# Shaping a nanobody against Prochlorococcus PurS

A glutamate on a β-strand sits at the heart of this site, touched by both the CDR2 and CDR3 loops of the starting nanobody. It belongs to the target, the phosphoribosylformylglycinamidine synthase subunit PurS from Prochlorococcus.

Target sequence: MDQFEVKVFIRLRPSVLDPAGEAIKSASSKLGVEGIKSLRIGKMIEVKIEGNKEGDIKEKIDILCDRLFANTVIEDFEYSIKKL

Starting nanobody: DVQLVESGGGLVQPGGSLRLSCAASGRTVSKYTMGWFRQAPGKAREFVVAISRFGNIFDAVSLEGRFTISRDNAKNTVYLQINSLRPEDTAVYYCASIEGRRGYRVNDEDEYNYWGQGTLVTVSS

This is the structural model for those sequences.
């Protein structure tokens, strides 16, 4: 069995409002940090996973991204699979 | 229509540096994932580096950070800076782009819909 590292980045689409990002931007102004033009929050998920072939890993990661990691109605995702 | 044109290839000495260019038309390089691949003689095409539409940089671990991608939005051009060139870097280098999908594997050549013709880099001994 080979080991693989998967890095998944998940972000709201640019057209979708990010209330948490706006709240953090407001809080930063209260700390005296000015000049922030925009602030948006995303997720990065690191997965170590075992398998025999990259194709099998891709299938599992696609399921996780579509069903669990991302809300695909409002978020996009991208990932890489590296054999360790 | 989307077209990608690579340039800047040539003959270089080991230890040297080279910058490749990928001029795009038909789409804005900052809004799409742009990647570089290479194919050495007799070998499969392999992933080098990409800059995603999110601005994330994905690179091949085996290349040890010697390959840097950047964008010039005013020229609608993507660059590949290759440093500390080695003979094994000899290959045809391809610029490629992913059609806007909601989810994709950045380092998988099958995800890329548009490809340039390639530019040859030869590293002499």
């Amino acid at each position: 069995m080979d080991q693989f590292e998967v890095k998944v980045f998940i972000r709201l689409r640019p057209s979708v409002l990010d209330p948490a990002g706006e709240a953090i931007k407001s809080a930063s102004s209260k700390l005296g940090v000015e000049g922030i033009k925009s602030l948006r929050i995303g997720k990065m998920i690191e997965v170590k996973i075992e398998g025999n072939k990259e194709g099998d890993i891709k299938e599992k990661i696609d399921i996780l991204c579509d069903r669990l990691f991302a809300n695909t109605v409002i978020e996009d995702f991208e990932y890489s699979i590296k054999k360790l | 229509d989307v077209q990608l044109v690579e340039s800047g290839g040539g003959l270089v000495q080991p230890g040297g540096s080279l910058r490749l260019s990928c001029a795009a038309s038909g789409r804005t390089v900052s809004k799409y994932t742009m990647g570089w691949f290479r194919q050495a003689p007799g070998k499969a095409r392999e992933f080098v580096v990409a800059i995603s539409r999110f601005g994330n940089i994905f690179d091949a671990v085996s290349l040890e950070g010697r390959f840097t991608i950047s964008r010039d939005n005013a020229k609608n051009t993507v660059y590949l800076q290759i440093n500390s060139l080695r003979p094994e870097d000899t290959a045809v280098y391809y610029c490629a782009s992913i059609e806007g999908r909601r989810g994709y594997r950045v380092n998988d050549e099958d995800e890329y819909n548009y490809w340039g013709q390639g530019t040859l880099v030869t590293v002499s001994s």

All structures and binding changes here come from a computational model's assessment of each interface, not from measurement. Substitutions are made in the binder, and each design is compared with the reference, the best design up to that point.

## Design 1

In your opinion, do S52E and N107D push affinity up or down?

Prediction: Far down. In the reference, binder Ser52 hydrogen-bonds to target Glu78, and binder Asn107 to the backbone of target Ile81. The variant cannot be placed reliably. Repulsion between the new glutamate and Glu78 is plausible, but the pairing leaves the cause open.

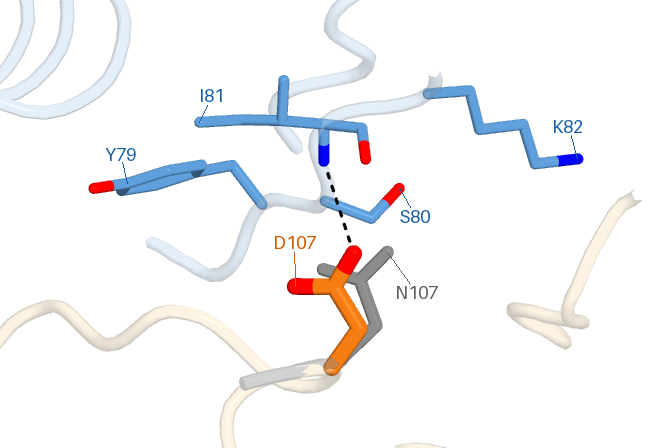
N107D near Ser80 and Ile81, with the old side chain gray, the new one orange and target residues blue. These views use one predicted model apiece and draw its polar contacts as dashes; some don't hold up in repeat predictions, and the text doesn't count them.

## Design 2

After R102E and E111T in CDR3, does the nanobody bind more or less avidly?

Prediction: Less avidly, it seems. Binder Glu102 replaces a like-charge encounter with target Arg13 by a salt bridge, while position 111 loses a glancing contact with target Lys58. These contacts do not explain the decline.

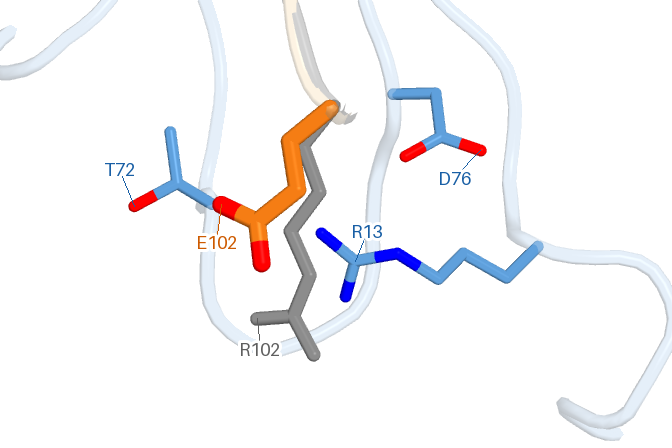
R102E beside target Arg13, Thr72 and Asp76.

## Design 3

Might the variant with F54L and D59Y in CDR2 bind more poorly?

Prediction: Yes, poorer binding is expected. Binder Phe54 rests against target Arg11, Asp76 and Glu78; leucine gives up Asp76, though its backbone bonds to Arg11. Binder position 59 loses its backbone hydrogen bond to target Lys82. Either loss could matter.

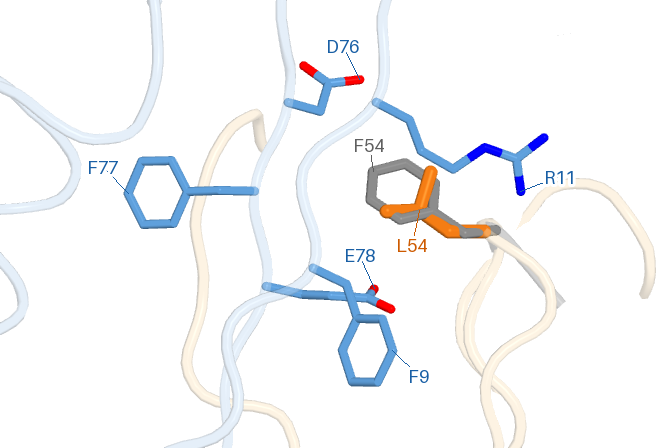
F54L among target Arg11, Asp76 and Glu78.

## Design 4

Can F54W with F58Y be regarded as beneficial for engaging the target?

Prediction: Yes, the pair is modelled as beneficial and enters the reference. Binder Trp54 keeps phenylalanine's partners and adds target Phe9 and Phe77. Binder Tyr58 leaves Phe9 but gains a hydrogen bond to target Glu78. The broader ring, the added hydroxyl or both may help.

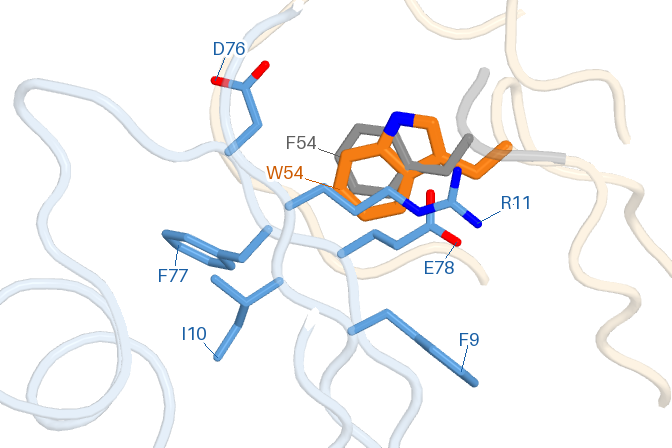
F54W with target Phe9, Arg11, Asp76, Phe77 and Glu78.

## Design 5

Does N56T in CDR2 weaken or strengthen the association?

Prediction: It does neither, and the reference keeps Asn56. Threonine trades a hydrogen bond to target Glu78 for packing against target Phe9, perhaps an even exchange.

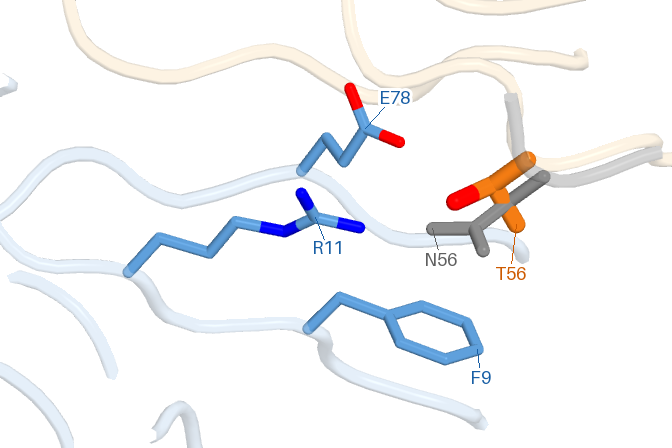
N56T near target Phe9, Arg11 and Glu78.

## Design 6

Which way would you expect W54V and Y104W to move affinity?

Prediction: Sharply down, with no dependable binding arrangement. Valine probably cannot cover the surface under binder Trp54, and replacing binder Tyr104 may disturb its backbone pairing with target Phe77 and Tyr79. This design cannot separate the effects.

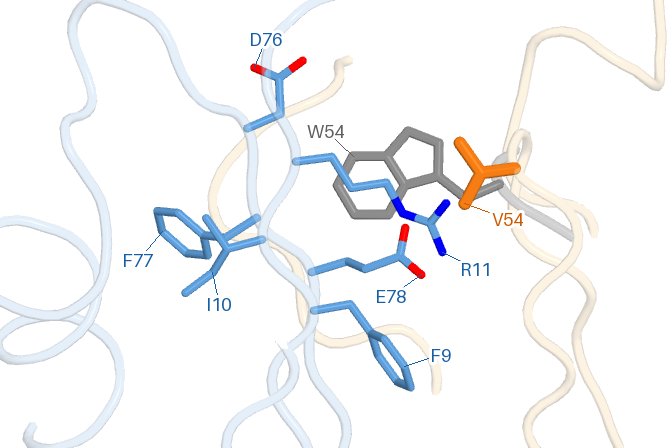
W54V with target Phe9, Arg11 and Glu78.

## Design 7

With W54K alone, is the target bound more or less avidly?

Prediction: Much less avidly, it seems, and no trustworthy complex emerges. Lysine might look suited to target Asp76 and Glu78, but it removes the broad ring and brings positive charge near target Arg11. This patch appears to prefer aromatic coverage.

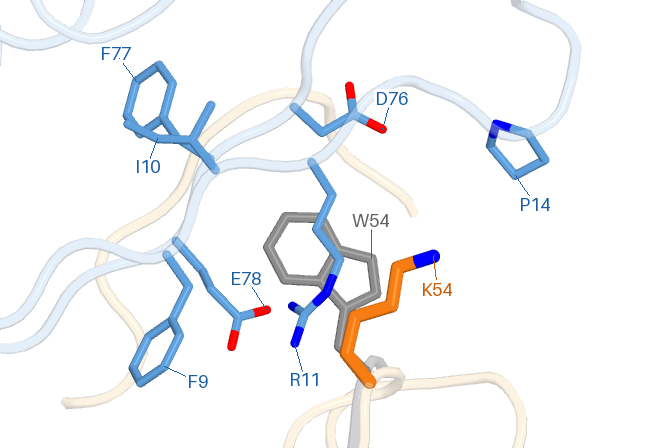
W54K with target Arg11, Asp76 and Glu78.

## Design 8

Should Y104W by itself be expected to impair binding?

Prediction: Yes, far poorer binding is expected. Binder Trp104 keeps the backbone bond to target Tyr79 but loses that to Phe77, and both it and binder Val106 lose touch with target Glu78. The larger ring may distort the pairing of CDR3 with the strand.

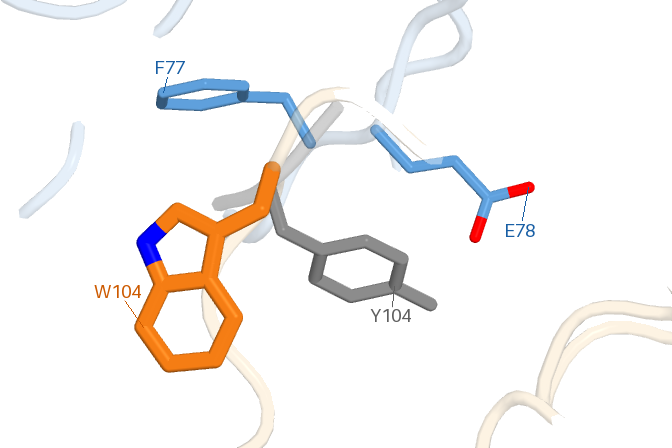
Y104W beside target Phe77 and Glu78.

## Design 9

Does N107W in CDR3 benefit engagement of the target?

Prediction: No, it is computed to be highly detrimental. Binder Asn107 lies against target Ser80 and bonds to the backbone of Ile81. With tryptophan the nanobody's placement becomes uncertain, suggesting that this spot needs a compact, polar side chain.

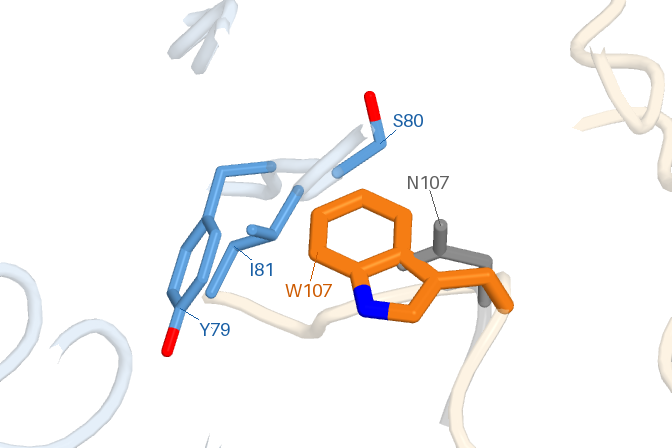
N107W laid onto the reference's pose, near target Tyr79, Ser80 and Ile81.

## Design 10

Do G100Y and R102Y in CDR3 weaken or strengthen the association?

Prediction: They strengthen it greatly in the model, and both join the reference. Where glycine had no lasting contact, binder Tyr100 hydrogen-bonds to target Arg13 and Asp76. Binder Tyr102 removes a positive charge near Arg13, bonds to target Asp66 and lies against Thr72 and Phe77.

Nearby, binder Arg53 shifts its salt bridge from target Asp76 to Glu78, which binder Tyr104 releases. Rings bearing hydroxyls seem to suit this mixed surface, though neither tyrosine can take sole credit.

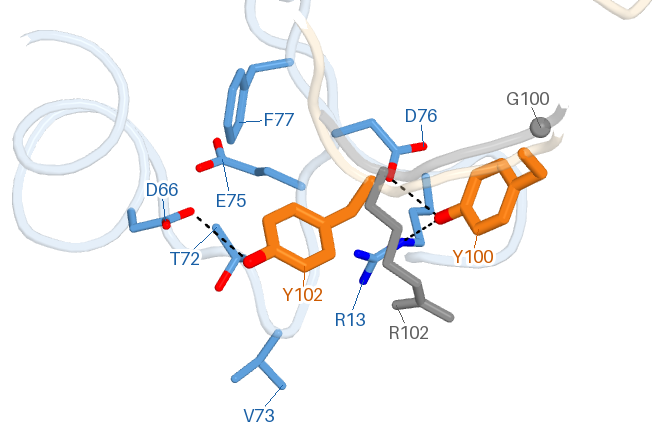
G100Y and R102Y among target Arg13, Asp66, Thr72, Asp76 and Phe77.

## Design 11

Would you say R105I and V106E raise or lower affinity?

Prediction: They lower it steeply, leaving the binding geometry unresolved. Isoleucine cannot reproduce binder Arg105's salt bridge to target Glu54, and glutamate puts an acid where binder Val106 touched target Glu78. Both could contribute.

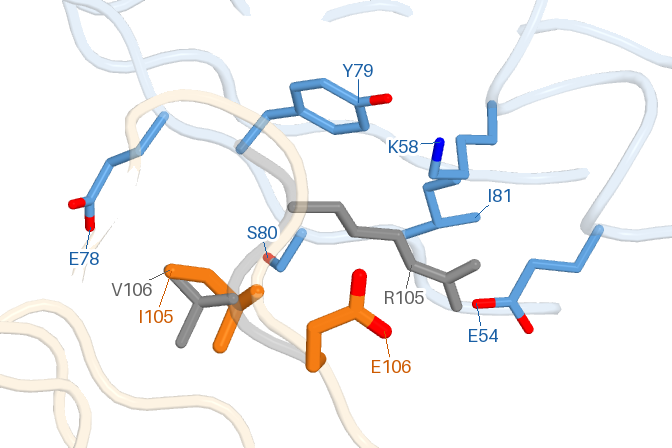
R105I and V106E with target Glu54, Lys58, Glu78 and Tyr79.

## Design 12

After R105L and V106L, is binding more or less avid?

Prediction: Far less avid, apparently. Binder Leu105 still contacts target Lys58, Tyr79 and Ile81 but lacks the bridge to Glu54. Binder Leu106 keeps valine's contacts, while binder Arg53 returns to target Asp76. Lost polarity at 105 or extra bulk at 106 may be responsible.

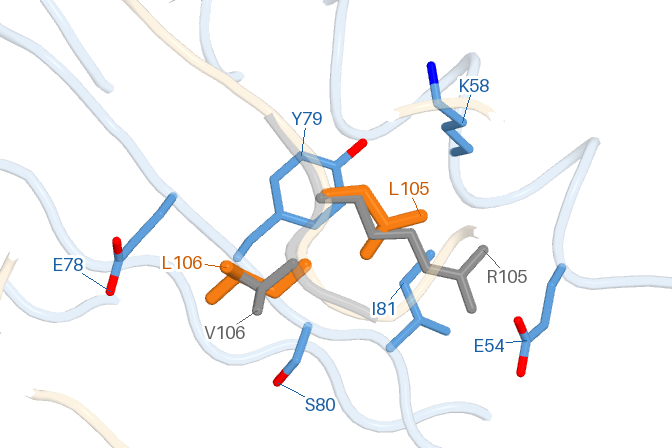
R105L and V106L near target Glu54, Glu78, Tyr79 and Ile81.

## Design 13

Might W54K combined with V106L bind the target more poorly?

Prediction: Yes, much poorer binding is expected, with no convincing placement. W54K alone has the same effect in design 7, so losing the ring probably suffices, and little can be inferred about binder Leu106.

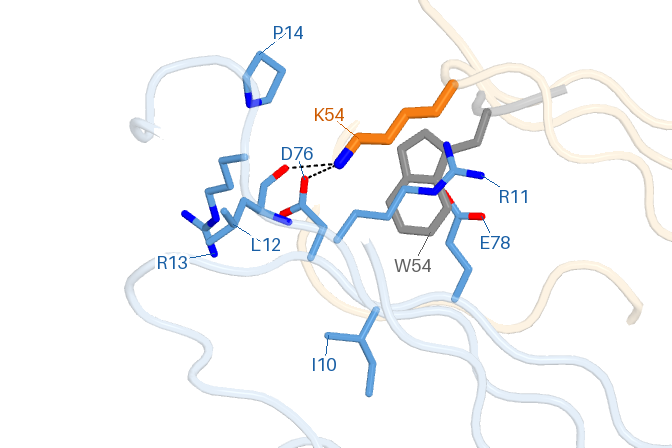
W54K near target Arg11, Arg13, Asp76 and Glu78.

## Design 14

Can R105Q be considered beneficial for engagement?

Prediction: Yes, a benefit is expected, and Gln105 enters the reference. It hydrogen-bonds to Glu54 and Lys58 on the target's helix while staying against Tyr79 and Ile81. Binder Asp108 also gains a salt bridge to Lys58. A neutral amide can plausibly serve both helix charges, whereas arginine complements only the acid.

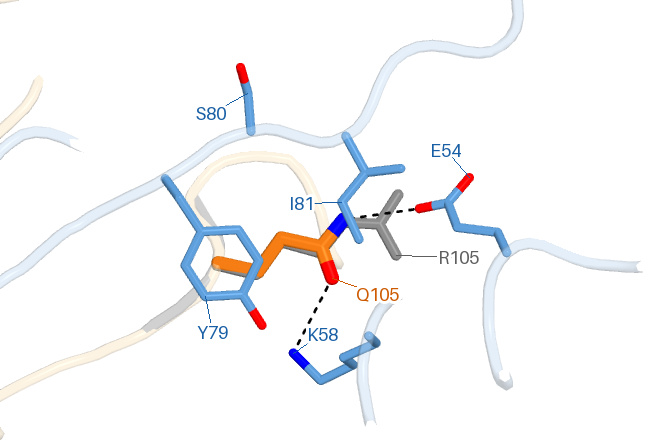
R105Q among target Glu54, Lys58, Tyr79 and Ile81.

## Design 15

Is the association weakened or strengthened by Y102F with G103R?

Prediction: Weakened. Binder Phe102 lacks the hydrogen bond to target Asp66, and binder Tyr104 loses its backbone bond to target Phe77. Binder Arg103 gains salt bridges to target Asp62 and Asp66, but these apparently cannot offset the missing hydroxyl or the loss of glycine's flexibility.

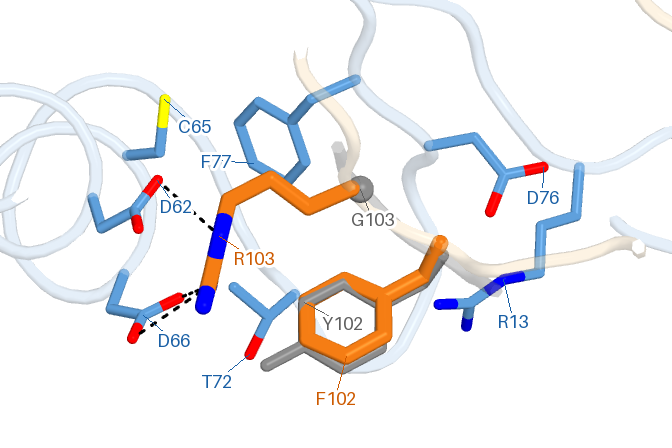
Y102F and G103R with target Asp62, Asp66 and Phe77.

## Design 16

In your view, do N56D and Y100Q send affinity up or down?

Prediction: Down. Binder Asp56 gains a salt bridge to target Arg11 but sets a negative charge beside Glu78, asparagine's former partner. Binder Gln100 loses tyrosine's hold on target Arg13 and Asp76. Either could account for the decline.

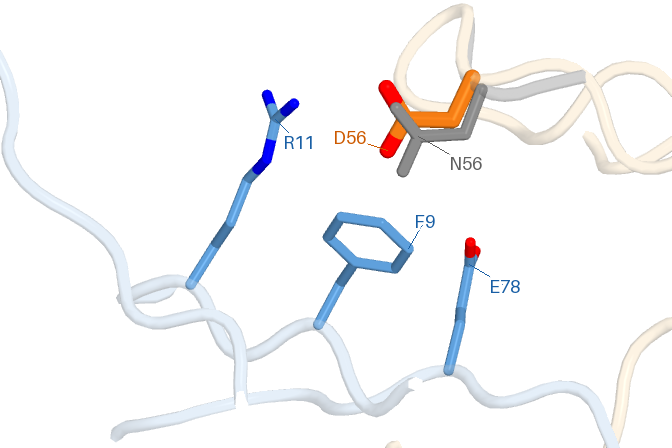
N56D beside target Phe9, Arg11 and Glu78.

## Design 17

After N107D alone, does the nanobody bind more or less avidly?

Prediction: Apparently neither; modelled binding looks unchanged, and Asn107 stays. Aspartate, similar in shape, preserves the contacts with target Ser80 and Ile81. This points toward S52E as the problem in design 1, although the reference has since changed.

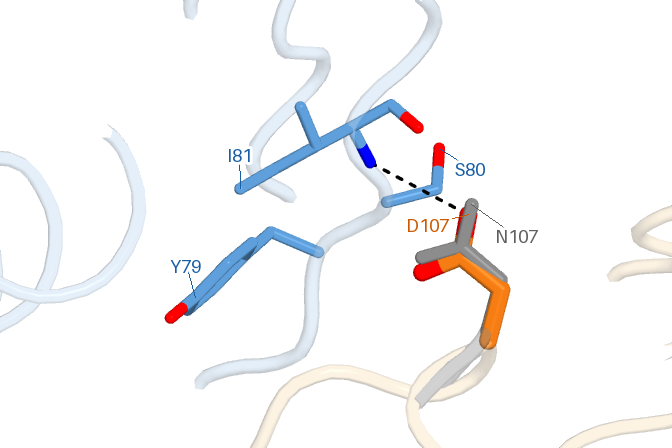
N107D alongside target Tyr79, Ser80 and Ile81.

## Design 18

Would poorer binding be expected from Y100H with Y104L?

Prediction: Yes, far poorer. Binder His100 makes no stable contact in place of tyrosine's bonds to target Arg13 and Asp76, and binder Arg53 moves from target Glu78 to Asp76. Binder Leu104 retains its backbone pairing, so that pairing alone seems insufficient. Each substitution's share is unknown.

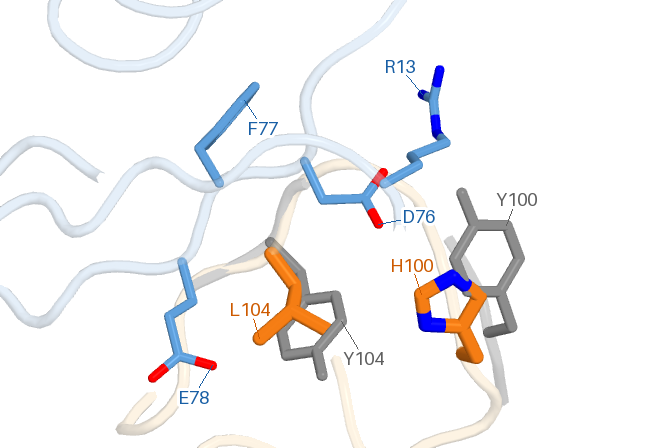
Y100H and Y104L with target Arg13, Asp76, Phe77 and Glu78.

## What the target wants

Design 14 is the best overall. It carries F54W, F58Y, G100Y, R102Y and R105Q, and is predicted to bind far better than the starting nanobody.

Final sequence: DVQLVESGGGLVQPGGSLRLSCAASGRTVSKYTMGWFRQAPGKAREFVVAISRWGNIYDAVSLEGRFTISRDNAKNTVYLQINSLRPEDTAVYYCASIEYRYGYQVNDEDEYNYWGQGTLVTVSS

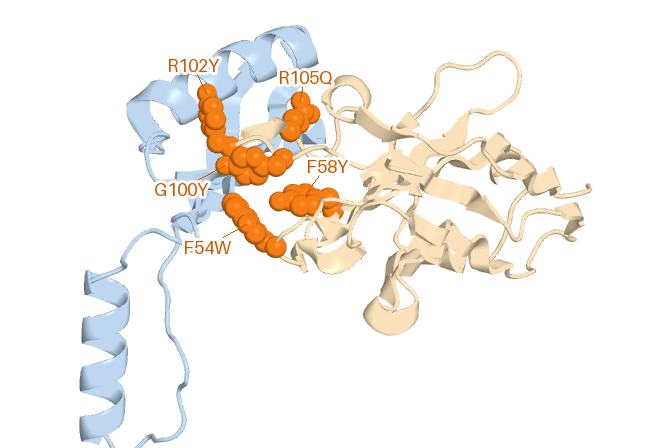
The final complex, with the target pale blue, the binder pale orange and side chains that differ from the start as orange spheres.

The predictions favor a CDR3 whose backbone at 102, 104 and 106 pairs with target Phe77 and Tyr79, while binder Ser52, Arg53, Asn56 and Tyr58 offer polar partners to target Glu78. Around this core they favor a broad tryptophan at binder position 54, tyrosines at 100 and 102 that both pack and hydrogen-bond, and a neutral glutamine at 105 facing the helix. Position 56 tolerates threonine, and 107 accepts asparagine or aspartate.

They disfavor lysine at binder position 54 and tryptophan at 104 or 107. Paired substitutions suggest, less firmly, avoiding aliphatic residues at 54 and 105 and acids near target Glu78. A new salt bridge is no guarantee of better predicted binding, especially when ring packing or existing hydrogen bonds are lost alongside it.